The target was an EthD family reductase from Hyphomicrobiales.

Target sequence: MIRRVSFIRRKDGITRDEFEAIWTGEHAAIVRQVPGIRGIRFSMIDHLAPADIGWDGVGETWFDTIADADRAFATEPFASRLAVNRPQFIGHAHSCYIVERDPVPPSALANLEEKK

Starting antibody Fv, numbered sequentially along each chain: VH: EVQLVESGGGLVQPGGSLRLSCAASGFPIEYFSMHWVRQAPGKGLEWVASIKIDEGSTSYADSVKGRFTISADTSKNTAYLQMNSLRAEDTAVYYCARALYKDFFDSGYKNAFAYWGQGTLVTVSS VL: DIQMTQSPSSLSASVGDRVTITCRASQSISNYLAWYQQKPGKAPKLLIYSASILQSGVPSRFSGSRSGTDFTLTISSLQPEDFATYYCQQGYSSLGIYTFGQGTKVEIK

Modelled complex:
């Protein structure tokens, strides 16, 4: 399973709350319908940080393969819906595929989480 | 249902001009790269021109540079190819094509042509 | 300009055969290569992009691979509807210039 990671800066002239509302609302609703999607995480960068690091959020999507991810975002009607939606709240973004390295596996930290 | 419909082909004398149109439906052209690709009778495919409307950029094959102009009207969702100073070697079927999608990751679009029109024939003959 | 040398220019094959078509780029193009199928009187159809990624709706008998600047389209078991002309296309140029190979005509034996 692979993760596609996007670093996102909000459009000029909107607030962080407006950005988050569109991102986790309308945008998420489109993304969760793309074929082959396994998971979605949208993370707001802490606004209490003393310096502007150039980004407002980090988006993560999970797919079985890089080919599945590329095909998903190329599939209509989602390619067109995303192309219209992104400029409404995104000023710019950069995306990459990541390779995880776990010196301390998340499962070692998950022992503190409440079980469902 | 992405559709591309070319029009404006026909017979023209050498040195003449034509304007081709590519009417698009099912997607907004301003967010995708649009392309013209031609095929001379019995020959292979030749890329001619591209436009990225939201970036304000165009590119051309050397064989047509200075003679052809690609443009678009987003209010009509239509791309155009203005062909001036036409030559016999410009005789071809002209296809309109759209790229797969825009990807912010690598400064643009996936550079494969996913959707094609039916083509319009341009014949340059005296 | 990046030139694409496609081979063979034509081939004859029978239904059920494995067919291989190659395309060589004149310089590195990473994986920015696409394969198209074209039947007489029809527009080209995208088969493969990014060297090896199958376009939606394309049968799994089609596959693409890369070794350096050499690219291969393989049809694992040729079907009657696969008799067509095939083109490779590079999409690497930062100048926004795209180049097709000369084509490979696949004919029935």
């Amino acid at each position: 399973m692979i993760r596609r990671v996007s670093f996102i800066r909000r459009k000029d002239g909107i607030t962080r709350d407006e950005f988050e509302a569109i991102w986790t609302g309308e945008h998420a609703a489109i993304v969760r319908q793309v074929p082959g999607i396994r998971g979605i995480r949208f993370s707001m960068i802490d606004h209490l940080a003393p310096a502007d690091i150039g980004w407002d959020g980090v988006g993560e999507t999970w797919f079985d393969t890089i080919a599945d991810a590329d095909r998903a975002f190329a599939t209509e009607p989602f390619a067109s819906r995303l192309a219209v939606n992104r400029p409404q709240f995104i000023g710019h973004a950069h995306s990459c595929y990541i390779v995880e390295r776990d010196p301390v596996p998340p499962s070692a930290l998950a022992n503190l989480e409440e079980k469902k | 249902e992405v559709q591309l419909v070319e029009s404006g082909g026909g017979l023209v004398q050498p040195g003449g001009s034509l304007r081709l149109s590519c009417a698009a439906s099912g997607f907004p052209i301003e967010y995708f790269s649009m392309h013209w690709v031609r095929q001379a009778p019995g020959k292979g495919l030749e890329w001619v021109a591209s436009i990225k409307i939201d970036e304000g950029s165009t590119s051309y094959a050397d064989s047509v540079k200075g003679r052809f102009t690609i443009s678009a009207d987003t209010s009509k969702n239509t791309a155009y190819l203005q062909m001036n100073s036409l030559r016999a070697e410009d005789t071809a079927v002209y296809y309109c094509a759209r790229a797969l999608y825009k990807d912010f990751f690598d400064s643009g679009y996936k550079n494969a042509f996913a959707y094609w029109g039916q083509g319009t024939l341009v014949t340059v003959s005296s | 300009d990046i030139q694409m040398t496609q081979s063979p220019s034509s081939l004859s094959a029978s239904v059920g055969d494995r067919v291989t078509i190659t395309c060589r780029a004149s310089q590195s193009i990473s994986n920015y290569l696409a394969w198209y199928q074209q039947k007489p009187g029809k527009a080209p159809k995208l088969l493969i992009y990014s060297a090896s990624i199958l376009q939606s709706g394309v049968p799994s008998r089609f596959s693409g691979s890369r070794s350096g600047t050499d690219f291969t389209l393989t049809i694992s078991s040729l079907q009657p509807e696969d008799f067509a002309t095939y083109y490779c296309q590079q999409g690497y140029s930062s100048l926004g210039i795209y180049t097709f190979g000369q084509g490979t005509k696949v004919e029935i034996k």

All structures and effects on binding are a model's predictions, presumably reasonable guesses, and none was measured.

## Candidate 1: heavy-chain 98

The first substitution was R to Y at position 98, in heavy-chain CDR-H3, where the arginine formed a salt bridge with target E76. The result was a large predicted loss, and the starting antibody remained the working design. The model could not place the variant on the target with confidence. Tyrosine has no positive charge to offer E76, so the salt bridge may have been an anchor.

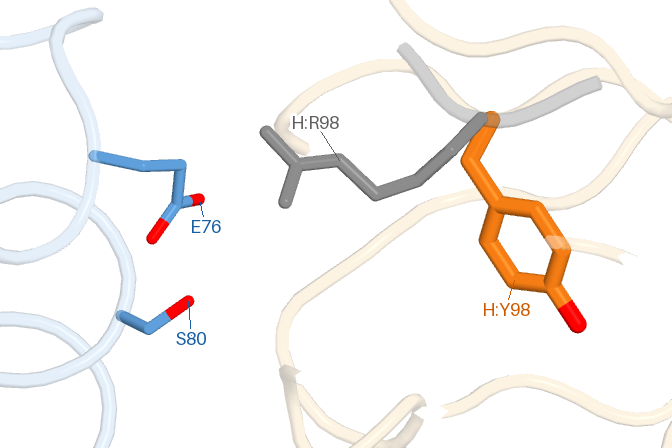
Heavy-chain R to Y at position 98, overlaid on the earlier pose near E76 and S80, with the old side chain gray, the new one orange and target residues blue. The close-ups each come from a single predicted structure, whose polar contacts are dashed; the discussion ignores those that don't recur across predictions.

## Candidate 2: heavy-chain 101

Heavy-chain Y101, in CDR-H3, lay against target F73 and A74. With Y to W at position 101, predicted affinity was about the same, and the tyrosine stayed. Tryptophan touched A74 but not F73, so the larger ring apparently found no better fit in this pose.

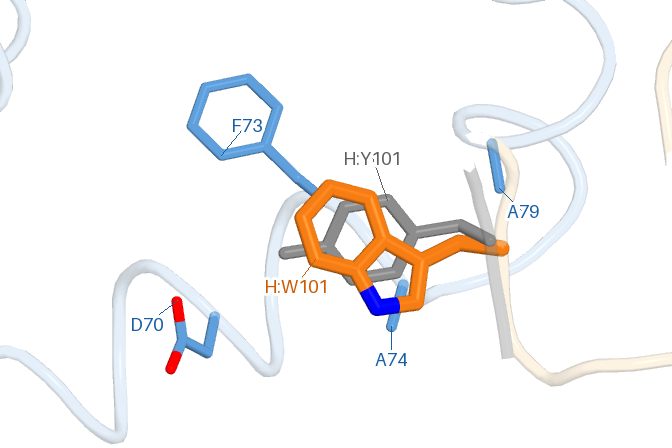
Heavy-chain Y to W at position 101, with target D70, F73, A74 and A79.

## Candidate 3: heavy-chain 103

D to E at position 103 lengthened a heavy-chain CDR-H3 side chain that formed a salt bridge with target R4. The predicted effect was neutral, and the working design was unchanged. Glutamate made no lasting contact with the target, which suggested that the bridge had contributed little.

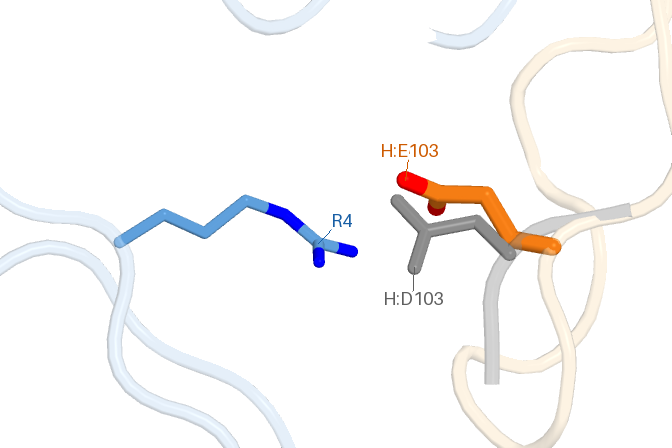
Heavy-chain D to E at position 103, with target R4.

## Candidate 4: heavy-chain 104

Next came F to E at position 104, in heavy-chain CDR-H3, where the ring rested on target R86 and A93. The candidate was predicted to bind about as well and was not adopted. Glutamate sat near target D70, another negative charge. Trading packing for possible repulsion would usually cost something, and the contacts did not explain the tolerance.

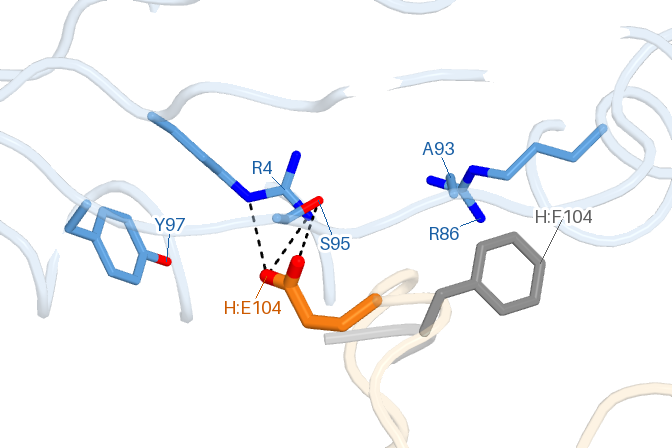
Heavy-chain F to E at position 104, with target R4, R86, A93, S95 and Y97.

## Candidate 5: light-chain 56

Light-chain S56, in CDR-L2, only grazed target R71. S to G at position 56 brought no appreciable predicted change, so serine was retained. Glycine had no persistent target contact, and this edge position probably had little to lose.

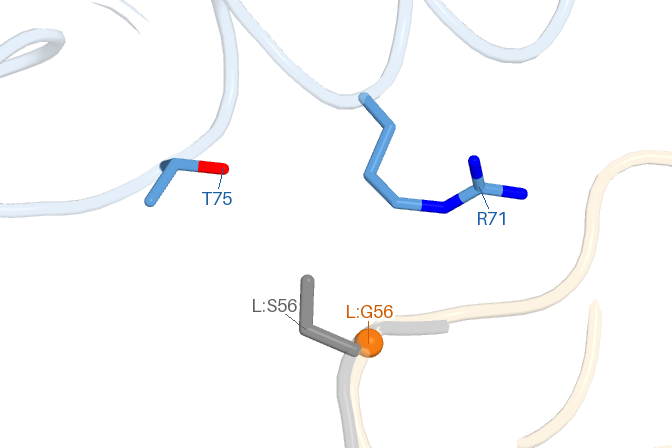
Light-chain S to G at position 56, with target R71 and T75.

## Candidate 6: heavy-chain 105

F to I at position 105 replaced a heavy-chain CDR-H3 ring that contacted target S95 and C96. Predicted affinity was higher, and this candidate became the working design. Isoleucine packed against target R4, S95 and Y97. Heavy-chain F104 picked up target H94, while heavy-chain D103 came near the similarly charged target D70. A smaller, branched hydrophobic side chain may have let the loop settle more comfortably.

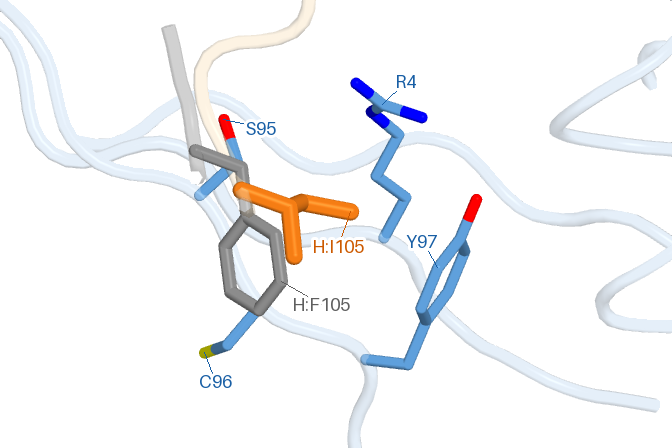
Heavy-chain F to I at position 105, with target R4, S95, C96 and Y97.

## Candidate 7: heavy-chain 102

Heavy-chain K102, in CDR-H3, made only marginal contact with target R86. K to P at position 102 gave a predicted gain and was carried forward.

The pose shifted, with proline resting on target A79. Heavy-chain Y101 now packed against target D70 and hydrogen-bonded to its backbone, and heavy-chain F104 reached target L82. Heavy-chain F32 left target A83, and heavy-chain D103 lost both its bridge to R4 and its unfavorable proximity to D70. Proline restricts the backbone, and it may have held the loop in a shape suited to the target's helical surface.

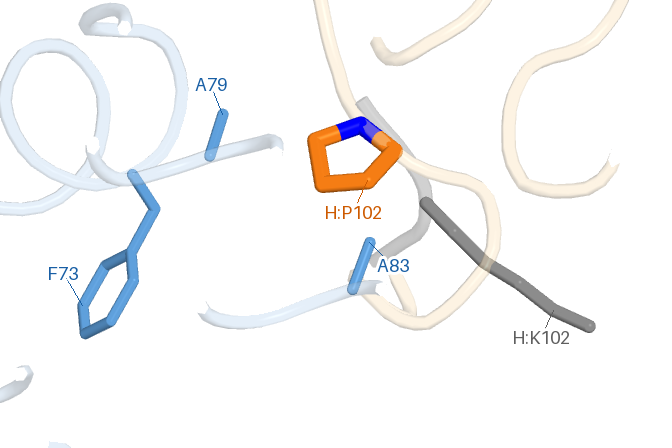
Heavy-chain K to P at position 102, with target F73, A79 and A83.

## Candidate 8: heavy-chain 102

P to V at position 102 exchanged the heavy-chain proline on target A79 for another small nonpolar residue. This candidate was predicted to bind far worse, and proline stayed. Valine made no stable target contact. In the heavy chain, Y101 lost its packing on target D70, F104 lost L82, and F32 moved from A79 to A83. Since neither lysine nor valine matched proline, its backbone constraint probably mattered more than hydrophobicity.

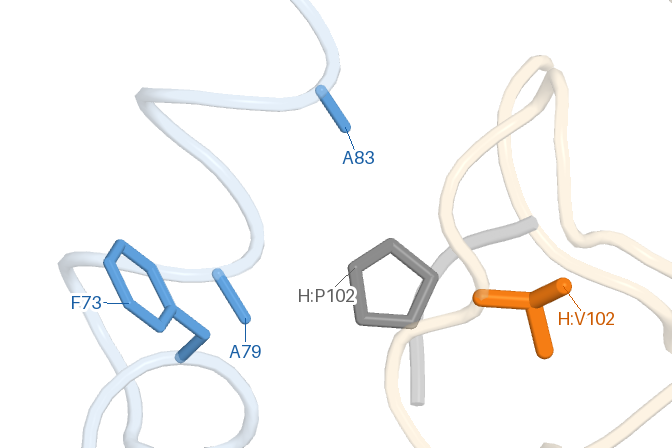
Heavy-chain P to V at position 102, with target F73, A79 and A83.

## Candidate 9: light-chain 53

Light-chain I53, in CDR-L2, sat against target A67. The predicted effect of I to K at position 53 was negative, and the substitution was dropped. Lysine merely brushed target D70, without a salt bridge. It seemed to give up a nonpolar contact for no useful charge pairing.

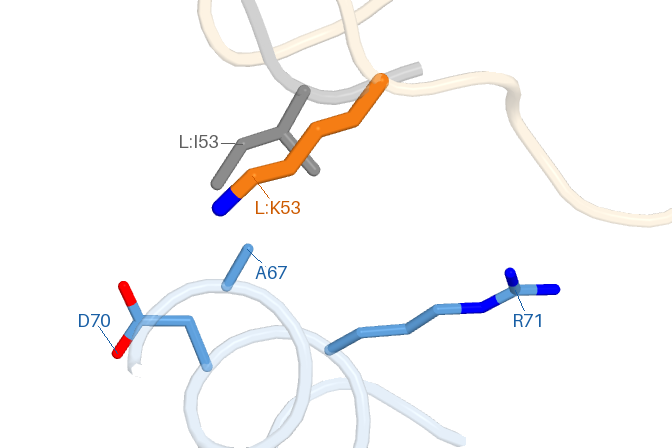
Light-chain I to K at position 53, with target A67, D70 and R71.

## Candidate 10: heavy-chain 105

In the working design's shifted pose, heavy-chain I105 packed against target F73. I to R at position 105 lowered predicted affinity, so isoleucine was kept. Arginine barely reached target G91. New packing of heavy-chain P102 on target A83, and of light-chain Y49 and I53 on target D70, did not compensate. A long, charged side chain was probably a poor partner for the F73 ring.

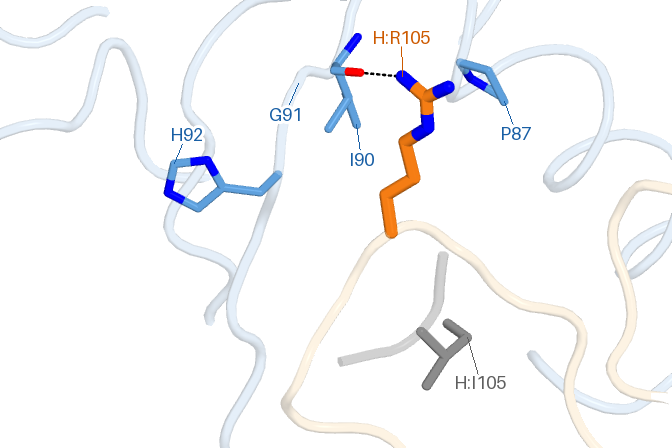
Heavy-chain I to R at position 105, with the old binder overlaid on the new pose near target P87, I90, G91 and H92.

## Candidate 11: heavy-chain 109

Y to S at position 109 removed a heavy-chain CDR-H3 ring that had no consistent target contact. Predicted binding held level, and the working design stood. Serine also stayed clear of the target, suggesting that this position lay outside the interface.

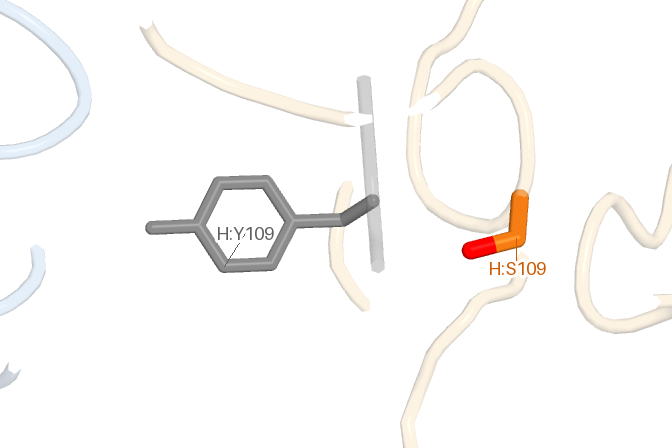
Heavy-chain Y to S at position 109, with the old binder overlaid on the new pose and no target residue close enough to draw.

## Candidate 12: heavy-chain 101

Y to W at position 101 was tried again. By now the heavy-chain tyrosine packed against target D70, F73 and A74 and hydrogen-bonded to the D70 backbone. This time the predicted effect was positive, and the candidate became the working design.

Tryptophan kept the same partners and the hydrogen bond, so these alone did not explain the gain. Its broader ring may have covered the patch more fully. The contrast with candidate 2 suggested that the benefit depended on the intervening changes at heavy-chain 102, 105 or both.

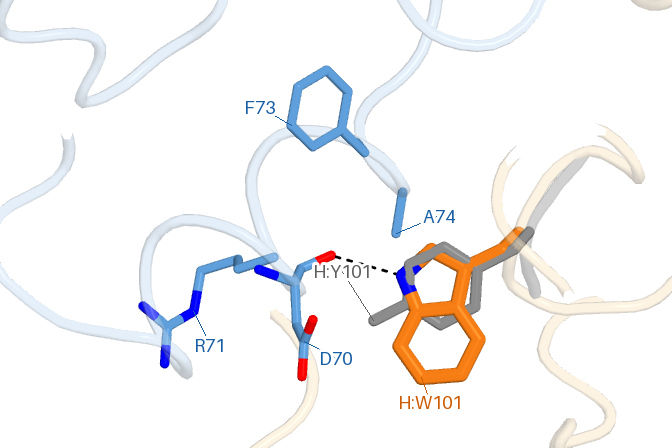
Heavy-chain Y to W at position 101, with target D70, R71, F73 and A74.

## Candidate 13: heavy-chain 105

I to K at position 105 replaced the heavy-chain residue lying on target F73. A large predicted loss followed, and isoleucine remained. Lysine found no steady partner, and heavy-chain F104 lost target L82, although heavy-chain P102 gained target A83 and the light-chain L54 backbone hydrogen-bonded to target R71. As with arginine, the likely cause was putting a charge where nonpolar packing was preferred.

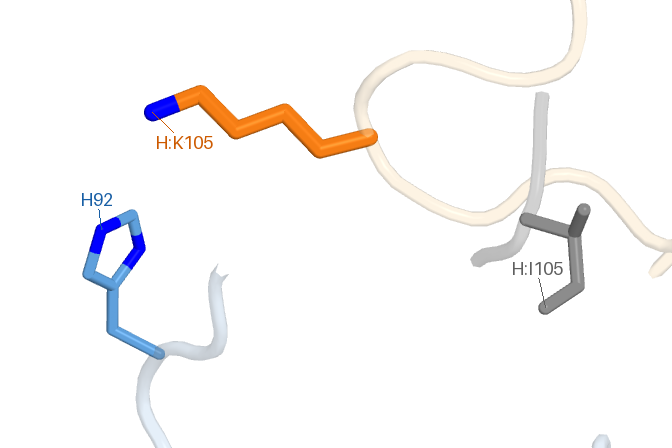
Heavy-chain I to K at position 105, with the old binder overlaid on the new pose near target H92.

## Candidate 14: heavy-chain 27

Heavy-chain F27, in CDR-H1, scarcely contacted target S80. With F to L at position 27, predicted affinity was much lower, and the candidate was set aside. Leucine packed against target E76. Elsewhere in the heavy chain, P28 gained target S80 and F32 gained A83, but V2 lost E76 and P102 lost A79. An aromatic residue here often supports the fold of CDR-H1, so the damage may have been indirect.

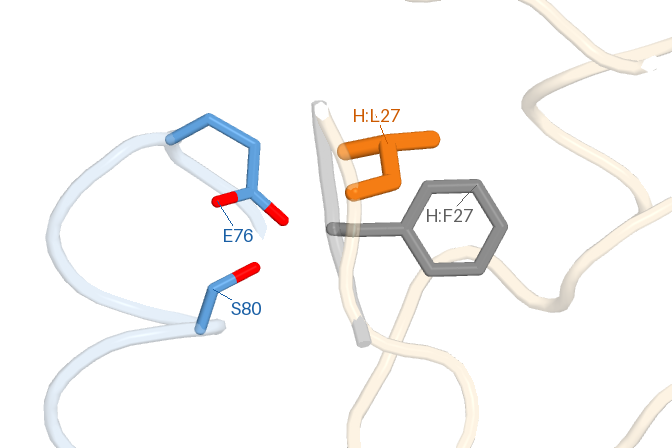
Heavy-chain F to L at position 27, with target E76 and S80.

## Candidate 15: heavy-chain 31

Y to M at position 31 changed a heavy-chain CDR-H1 residue that spanned target A83, V84 and P87. The candidate was predicted to bind worse and was not kept. Methionine held only A83, presumably because a narrow, flexible chain could not cover this nonpolar patch as a flat ring did.

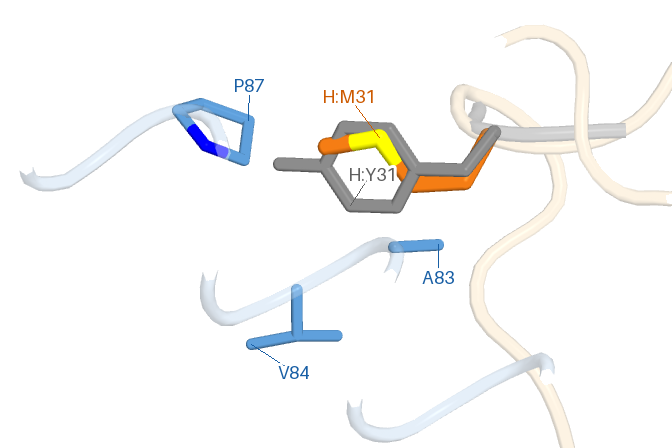
Heavy-chain Y to M at position 31, with target A83, V84 and P87.

## Candidate 16: light-chain 30

Light-chain S30, in CDR-L1, had no sustained contact with the target. S to Y at position 30 left predicted affinity essentially unchanged, and serine stayed. Tyrosine did not engage the target either, probably because the position was too distant.

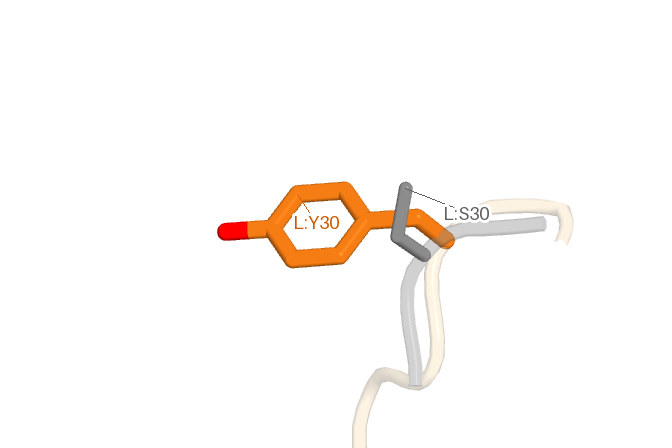
Light-chain S to Y at position 30, with no target residue close enough to draw.

## Candidate 17: heavy-chain 100

L to P at position 100 altered a heavy-chain CDR-H3 residue packed against target A74. The predicted effect was strongly negative, and leucine was retained. The pose moved, leaving proline in only faint contact with A74. Heavy-chain W101 lost its hydrogen bond and packing with target D70, and heavy-chain F104 lost L82, while light-chain Y49 and S56 gained target D70 and R71, respectively. The rigidity that seemed helpful at 102 probably distorted the loop here.

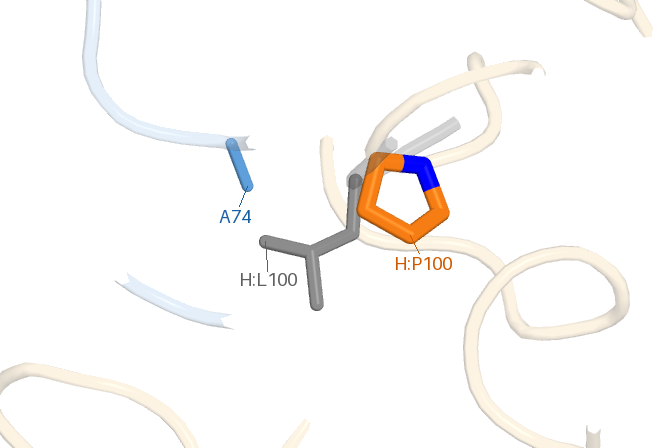
Heavy-chain L to P at position 100, with target A74.

## Final design and the target's preferences

Candidate 12 was the best overall. It carried three heavy-chain substitutions: F to I at position 105, K to P at position 102 and Y to W at position 101. It was predicted to bind far better than the starting antibody, with moderate confidence in the modelled interface.

Final sequence: VH: EVQLVESGGGLVQPGGSLRLSCAASGFPIEYFSMHWVRQAPGKGLEWVASIKIDEGSTSYADSVKGRFTISADTSKNTAYLQMNSLRAEDTAVYYCARALWPDFIDSGYKNAFAYWGQGTLVTVSS VL: DIQMTQSPSSLSASVGDRVTITCRASQSISNYLAWYQQKPGKAPKLLIYSASILQSGVPSRFSGSRSGTDFTLTISSLQPEDFATYYCQQGYSSLGIYTFGQGTKVEIK

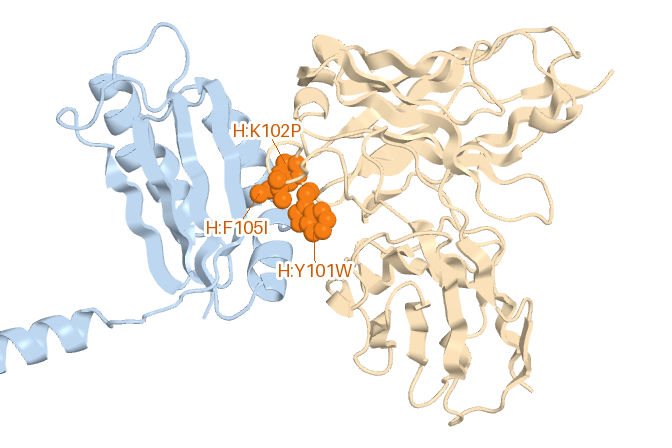
The final complex, with the target pale blue, the binder pale orange and side chains that differ from the start as orange spheres.

The predictions favored a binder that covered the target's largely helical surface from A67 to P87, mainly through heavy-chain CDR-H3. In that loop they favored arginine at 98 to pair with target E76, leucine at 100 on A74, proline at 102 on A79 and a branched hydrophobic residue at 105 on F73. With these in place, tryptophan was preferred at 101, lying across D70, F73 and A74 and hydrogen-bonding to the D70 backbone. Heavy-chain F104 contacted target L82, A83 and R86, though it was varied only in the earlier pose, where its ring appeared dispensable.

Beyond that loop, the predictions favored an aromatic ring at heavy-chain 31 over target A83, V84 and P87, phenylalanine at heavy-chain 27 as a probable support, and a nonpolar residue at light-chain 53 against target A67. They argued against positive charges at heavy-chain 105 or light-chain 53, proline at heavy-chain 100, and giving up heavy-chain R98 or P102. The substitutions tried at heavy-chain 103 and 109 and light-chain 30 and 56 made little predicted difference.